Side-chain replacements in a minibinder against a DUF2948 protein

The target was a DUF2948 domain-containing protein from Alphaproteobacteria.

Target sequence: MAKMADPLRLKVSSDEDLQVLSALLQDAIIPGEDMVYARADQRFILVANRFCWDQPTEDGLVSESGEPVFQRQLCGVQFLGVSRVQTSGLPADRKAALLNLLAITTVDGGIELAFSGAATLRLTTDDIDVIAEDIGLSQPTIFHPSHSLDDKA

Starting minibinder sequence: NSDSFFFRELKLPKNLKTEKDVKKAMEKFSKELEEAMKKGGGGESEARLLMIALIVLMMMLRELQQ

All structures and effects on binding described here were predicted by a model, and none was measured in a laboratory.

Round 1. Phe5Trp and Phe6Gly made the starting design, the first template, less likely to bind, by the model. In the binder's N-terminal loop, Phe6 had rested against target Gly32, Leu90 and Arg94, while Phe5 had no stable partner. Trp5 took over that patch and hydrogen-bonded to the backbone of target Pro91, and Gly6 kept only a backbone hydrogen bond to Arg94. Binder Leu10, Met58 and Met60 lost packing contacts, which may have outweighed the gain. The template stayed unchanged.

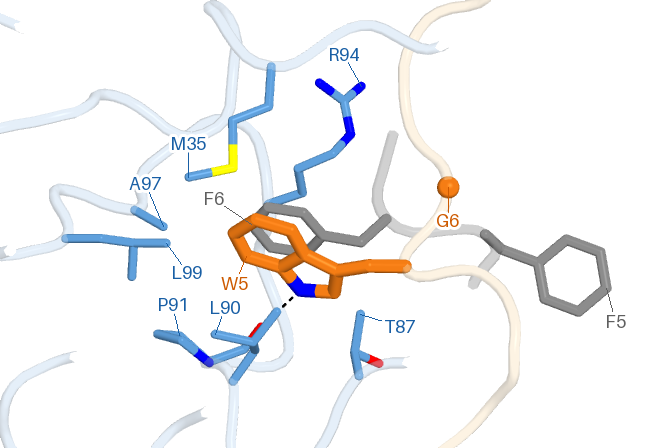
Phe5Trp and Phe6Gly, with old side chains in gray, new ones in orange and target residues, including Leu90, Pro91 and Arg94, in blue. Only one of the repeated predictions is pictured each time, with dashes for its possible hydrogen bonds; the description keeps to bonds found in a majority of the models.

Round 2. With Ser2Leu, Phe6Gly, Phe7Ile and Met51Arg, the model rated the design more likely to bind. As the ring at position 6 disappeared, binder Phe5 settled against target Leu90 and Pro91. The branched Ile7 retained target Met35, Phe44 and Thr87, exchanging Val85 and Leu121 for Val36 and Tyr37. Leu2 lay against target Gln86, and Arg51 had no lasting contact. A better hydrophobic fit of the loop is plausible, though no single replacement can take the credit. All four entered the template.

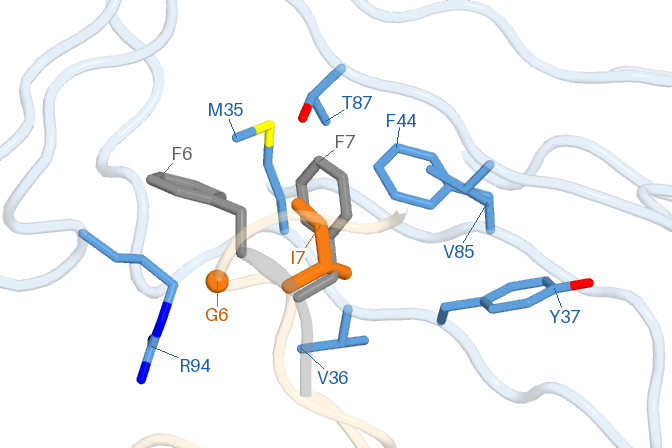
Phe7Ile and Phe6Gly beside target Met35, Val36, Phe44 and Arg94.

Round 3. Leu10Phe with Glu34Gln left the design far less likely to bind in the prediction. Binder Leu10 had touched Val36 and Ala38 on a target strand. Phe10 kept the backbone hydrogen bond with target Tyr37 but lost Ala38, suggesting that a flat ring suited this spot less than a branched chain. Binder position 34, in the first helix, had no stable target contact in either form.

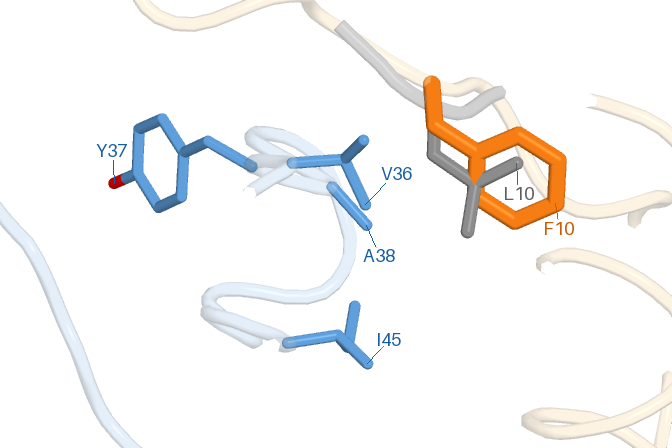
Leu10Phe with target Val36, Tyr37, Ala38 and Ile45.

Round 4. After Leu2Glu and Glu27Phe, modelled binding was much less likely. Glu2 traded packing against target Gln86 for a backbone hydrogen bond with Thr87, while position 27 stayed out of the interface. Despite a new salt bridge from binder Asp3 to target Arg84, Phe5 left target Leu90 and Pro91. That lost hydrophobic cover may explain the decline.

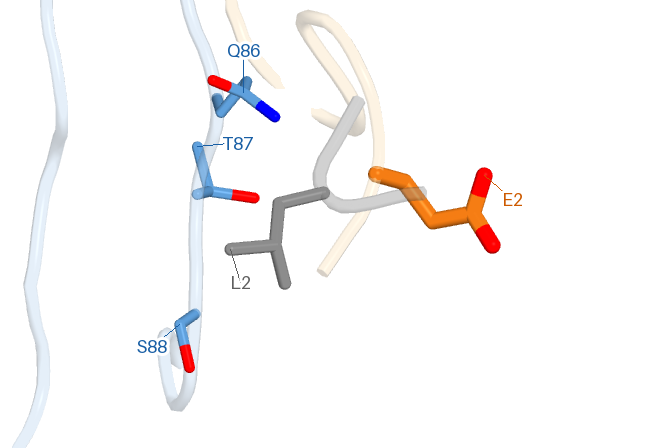
Leu2Glu near target Gln86, Thr87 and Ser88.

Round 5. Arg8Lys, Arg48Glu, Leu54Asp and Arg62Val produced a design far less likely to bind, according to the model. It could not be placed reliably, so its contacts were unknown. In the template, Arg48 formed salt bridges with target Glu33 and Asp34, which would be expected to repel a glutamate. Asp54 also put a charge into a hydrophobic stretch of the binder's second helix, possibly disturbing the fold.

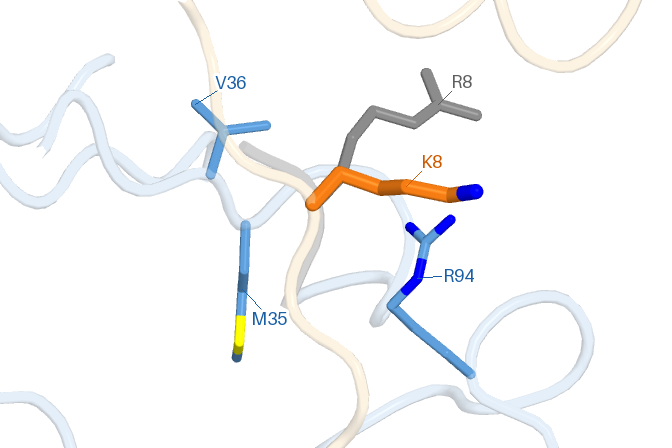
Arg8Lys alongside target Met35, Val36 and Arg94.

Round 6. Asn1Gln and Ser4Leu lowered the predicted likelihood of binding. Neither binder position held a consistent contact with the target before or after, so the contacts did not explain the result. The round 2 design remained the template.

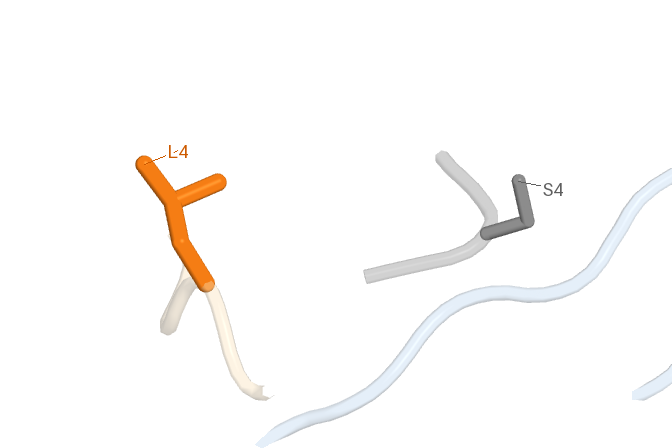
Ser4Leu, with the old binder laid onto the new pose and no target residue near enough to draw.

Round 7. Given Arg8Pro and Arg62Asp, the design was more likely to bind, by the model. Binder Arg8 had stood close to the likewise positive target Arg94. Pro8 removed that pairing, kept the backbone hydrogen bond with target Tyr37, touched Val36 and may have stiffened the loop. In the second helix, Asp62 replaced a like-charge encounter with target Arg9 with a backbone hydrogen bond, but gave up a salt bridge and set its own negative charge beside target Glu133. Reduced repulsion between arginines may have outweighed that cost. Both replacements were carried forward.

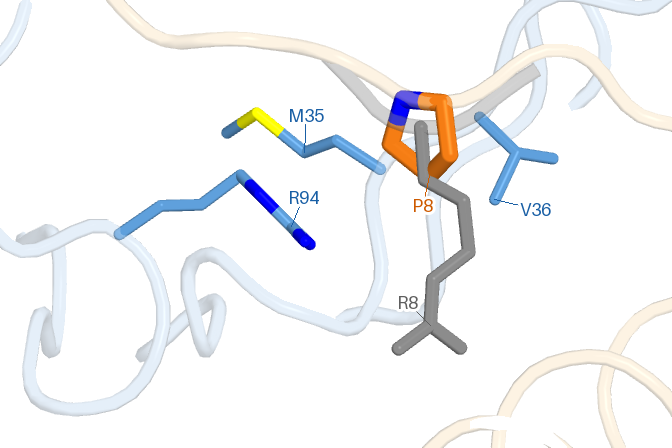
Arg8Pro next to target Met35, Val36 and Arg94.

Round 8. Phe5Trp and Met58Gln made predicted binding more likely, and the pair joined the template. Trp5 covered much the same target patch as Phe5, including Leu90, Ala97 and Leu99, and added Met35. It also hydrogen-bonded to the backbone of target Pro91, which an indole can do and a phenyl ring cannot. Gln58 gave up methionine's contacts with target Ile135 and Leu137. The two effects were not separated, and since Trp5 had also appeared in the unfavorable round 1, any benefit probably depended on its neighbors.

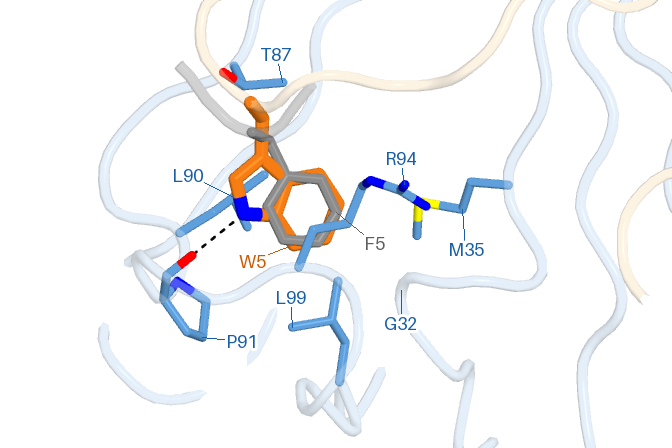
Phe5Trp among target Gly32, Met35, Leu90, Pro91 and Arg94.

Round 9. Trp5Phe combined with Glu9Ala was judged by the model far less likely to bind. Phe5 stayed on its patch but lost target Met35, Ala97 and the hydrogen bond to Pro91. Binder Glu9 had leaned against the oppositely charged target Arg39, whereas the short Ala9 only grazed target Tyr37. Either loss could have contributed.

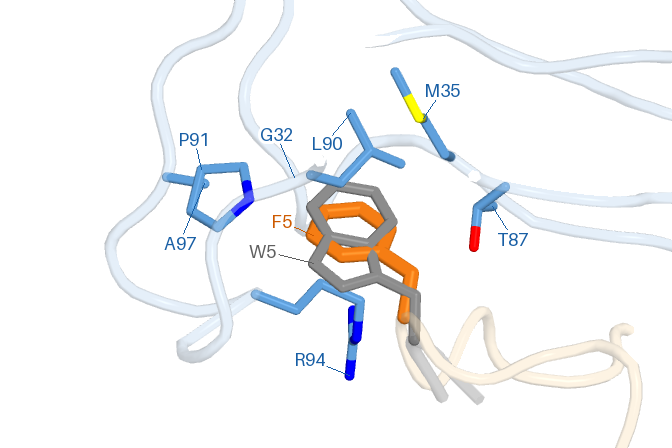
Trp5Phe with target Met35, Leu90, Pro91 and Ala97.

Round 10. Ile7Val and Asp62His yielded a design predicted to be less likely to bind. Valine, one carbon shorter, still met target Val36 but no longer reached Phe44. His62 hydrogen-bonded to target Glu133 and removed the pairing of two acids there. That looked chemically favorable, so the lost hydrophobic contact was the more plausible cause.

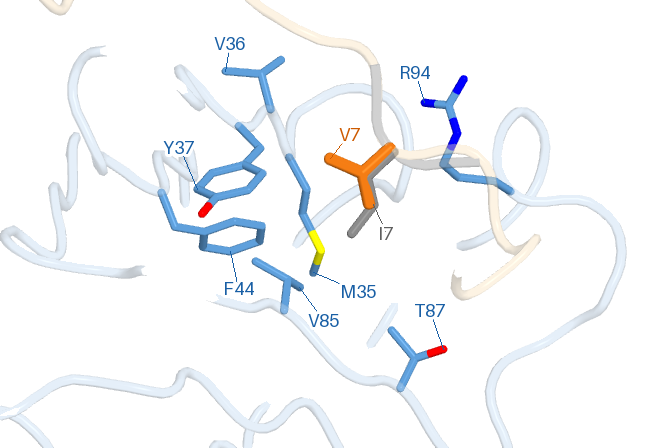
Ile7Val near target Val36, Tyr37 and Phe44.

Round 11. With Ile55Ser and Gln66Ile, the computed likelihood of binding fell sharply. Ile55, in the binder's second helix, had rested on target Ile135, which the small, polar serine hardly reached. Binder Ser45 also lost its hydrogen bond to target Lys95. Position 66 merely brushed target Arg9 either way, pointing tentatively to a need for nonpolar bulk at position 55.

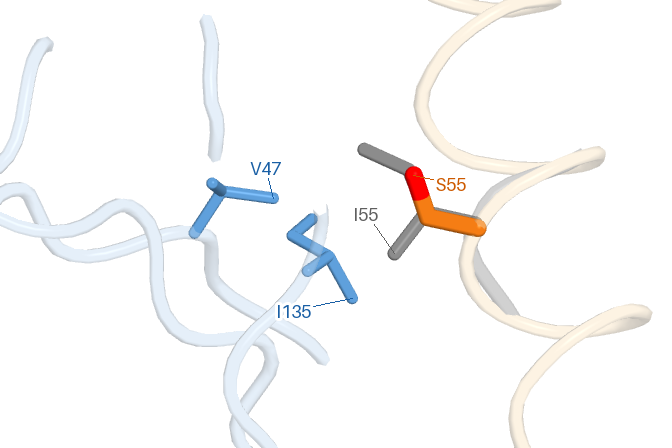
Ile55Ser beside target Val47 and Ile135.

Round 12. Trp5Phe, Gly6Glu, Pro8Lys and Asp62Arg together made binding less likely in the model. Phe5 covered less of its patch and lacked the hydrogen bond to target Pro91. Glu6 preserved the backbone bond to target Arg94, but Lys8 brought a positive charge back beside that residue. Arg62 restored the salt bridge with target Glu133, and binder Ile7 packed more widely, apparently without making up the difference.

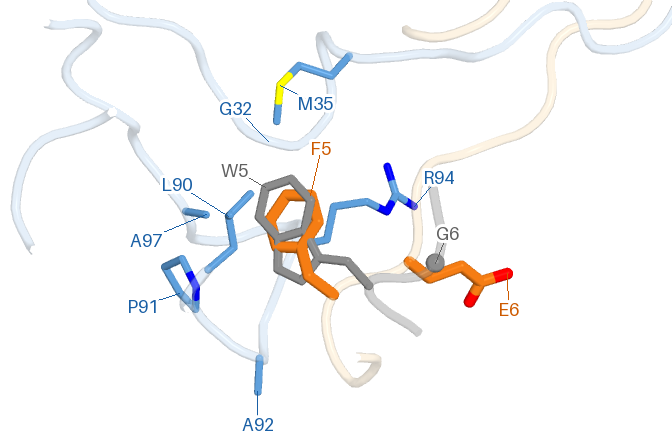
Trp5Phe and Gly6Glu with target Gly32, Leu90, Pro91 and Arg94.

Round 13. The variant carrying Glu9Asn and Leu12Glu was much less likely to bind, by the model. Asn9 exchanged packing against target Arg39 for a hydrogen bond to its backbone. Binder Leu12 had lain against target Asp41, but Glu12 held no stable contact, perhaps because the acids repelled each other. Binder Leu49 and Met60 also parted from target Val36 and Arg43, respectively.

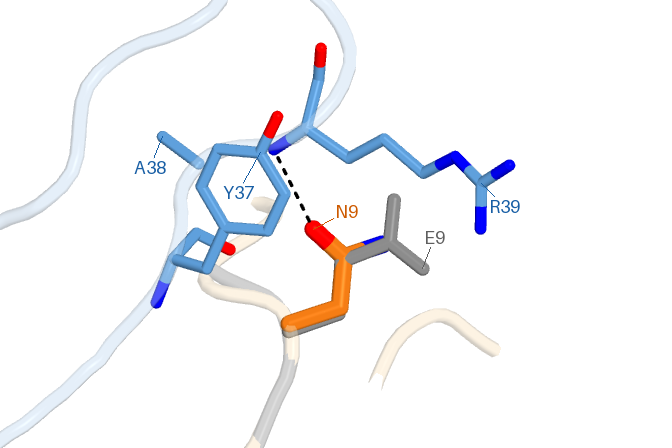
Glu9Asn alongside target Tyr37, Ala38 and Arg39.

Round 14. Asp3Asn, Ile7Phe, Glu32Ala and Asp62Arg greatly reduced the predicted chance of binding. Binder positions 3 and 32 had little or no contact, and Arg62 regained both its salt bridge with target Glu133 and its closeness to the positive Arg9. Phe7 reached target Val85 and Leu121 again, but Trp5 lost target Thr87 and Leu10 lost its backbone bond with target Tyr37. Round 1 had also paired Trp5 with Phe7, hinting that the loop accommodated these two rings poorly.

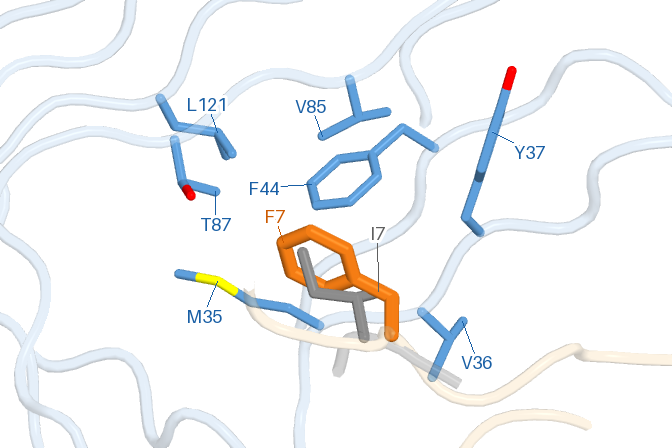
Ile7Phe among target Met35, Phe44, Val85 and Leu121.

Round 15. Following Trp5Val and Ile55Leu, the model found the design less likely to bind. Val5 made only a backbone hydrogen bond to target Arg94, giving up the broad packing of the indole. Leu55 still touched target Ile135. New contacts from binder Asp3 and Ser4 to target Arg84, Val85 and Arg39 may have cushioned the loss.

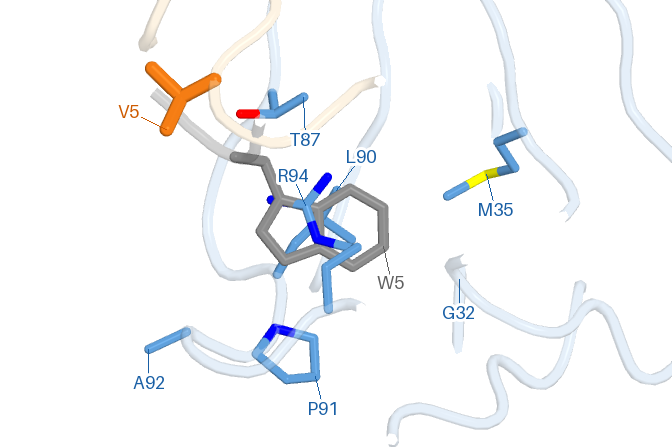
Trp5Val near target Gly32, Leu90, Pro91 and Arg94.

Round 16. Glu9Trp, Leu10Phe, Met59Gln and Gln66Leu made modelled binding far less likely, and no dependable arrangement of the complex emerged. In the template, the flexible, nonpolar Met59 lay across target Gly76, Gln78, Ile131 and Glu133, a strand surface that a polar amide might suit less well. The variant also removed Glu9 and repeated the Phe10 of round 3, so the cause could not be singled out.

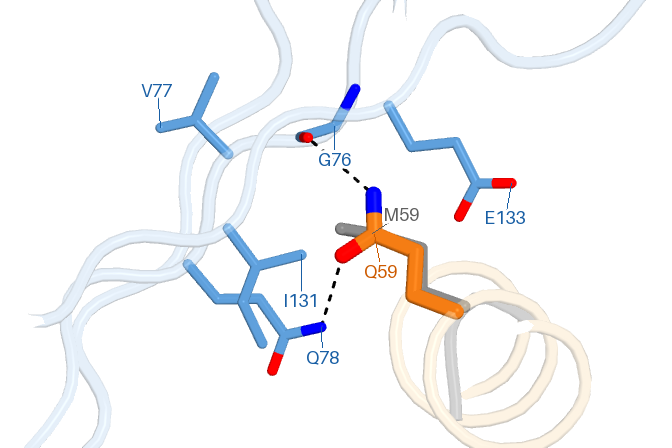
Met59Gln with target Gly76, Gln78, Ile131 and Glu133.

Round 17. Trp5Pro and Ile7Val gave a design that the model considered far less likely to bind. Pro5 only skimmed target Thr87, and Val7 again fell short of target Phe44. Binder Glu9, Ser45 and Leu49 lost contacts too, suggesting that shrinking both loop side chains loosened the interface as far away as the second helix.

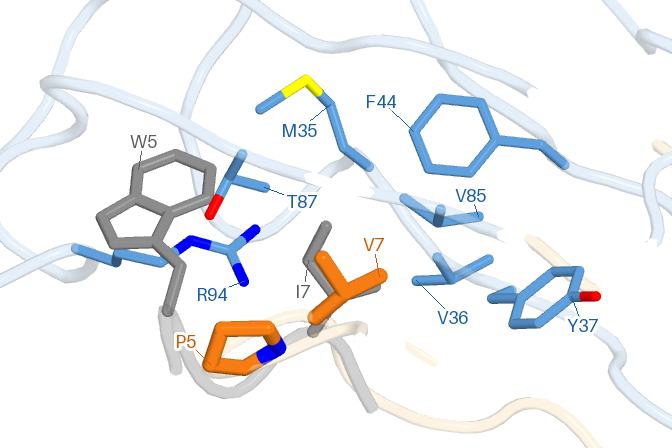
Trp5Pro and Ile7Val beside target Val36, Phe44, Thr87 and Arg94.

Round 18. With Ile7Thr, Leu10Ser, Leu49Phe and Ile55Val, binding was predicted to be much less likely. The binder's placement was too uncertain to read contacts from. In the template, Ile7, Leu10 and Leu49 had converged on target Val36, and making two of them polar while enlarging the third probably disrupted that hydrophobic cluster. Val55 also offered less bulk toward target Ile135.

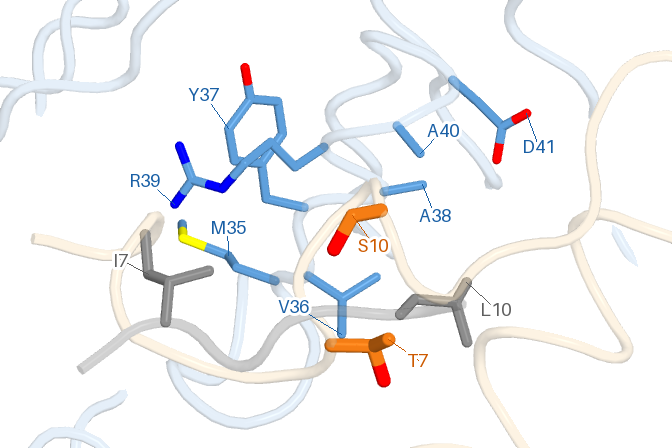
Ile7Thr and Leu10Ser, with the variant laid onto the earlier design's pose, near target Val36, Tyr37 and Ala38.

Round 19. Pro8Lys, Arg48Gln, Met60Trp and Gln66Tyr left the design far less likely to bind, by the model. Lys8 again sat near the positive target Arg94. The neutral Gln48 hydrogen-bonded to target Asp34 but could not keep the salt bridges with it and Glu33. Trp60 still met target Arg43, although binder Met59 lost target Ile131, and Tyr66 found no stable partner. Poorer charge matching was a plausible part of the decline.

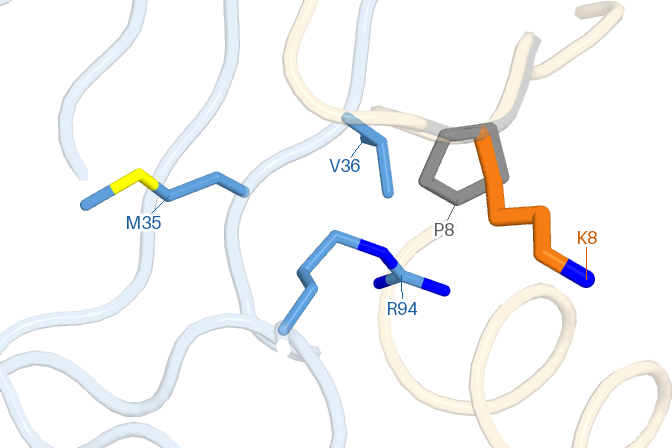
Pro8Lys next to target Met35, Val36 and Arg94.

The best design was the template from round 8, which the model rated far more likely to bind than the start. It carried Ser2Leu, Phe5Trp, Phe6Gly, Phe7Ile, Arg8Pro, Met51Arg, Met58Gln and Arg62Asp, and its interface was predicted with confidence.

Final sequence: NLDSWGIPELKLPKNLKTEKDVKKAMEKFSKELEEAMKKGGGGESEARLLRIALIVLQMMLDELQQ

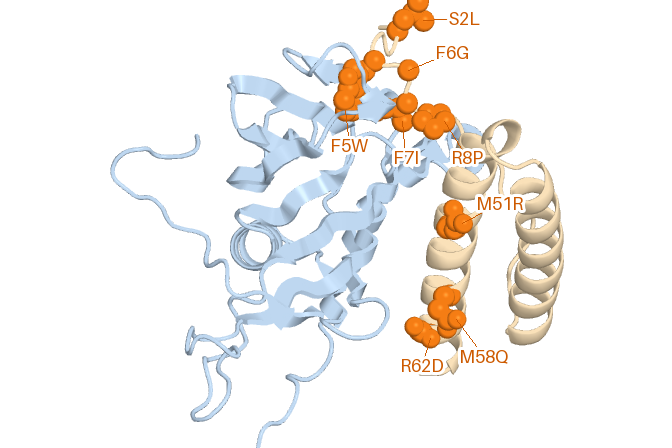
The whole final complex, with the target in pale blue, the binder in pale orange and side chains that differ from the start as orange spheres.

Against this target, the predictions favor a binder loop whose backbone pairs with target Tyr37 through positions 8 and 10. They prefer tryptophan at 5 for the patch around target Leu90 and Pro91, glycine at 6, isoleucine at 7 to reach target Phe44, and proline at 8. Glutamate at 9 suits target Arg39, and leucine at 10 fits target Val36 and Ala38. In the second helix, they favor keeping Arg48 opposite target Glu33 and Asp34, Leu49 and Ile52 on target Val36, Ile55 on target Ile135, and Met59 against target Ile131.

The predictions disfavor small side chains at binder positions 5 and 7, phenylalanine at 7 or 10, a positive charge at 8, an acid at 12, loss of the positive charge at 48, and polar residues in place of the hydrophobic anchors. Because every round combined replacements, these preferences are inferences, and those seen repeatedly deserve the most weight.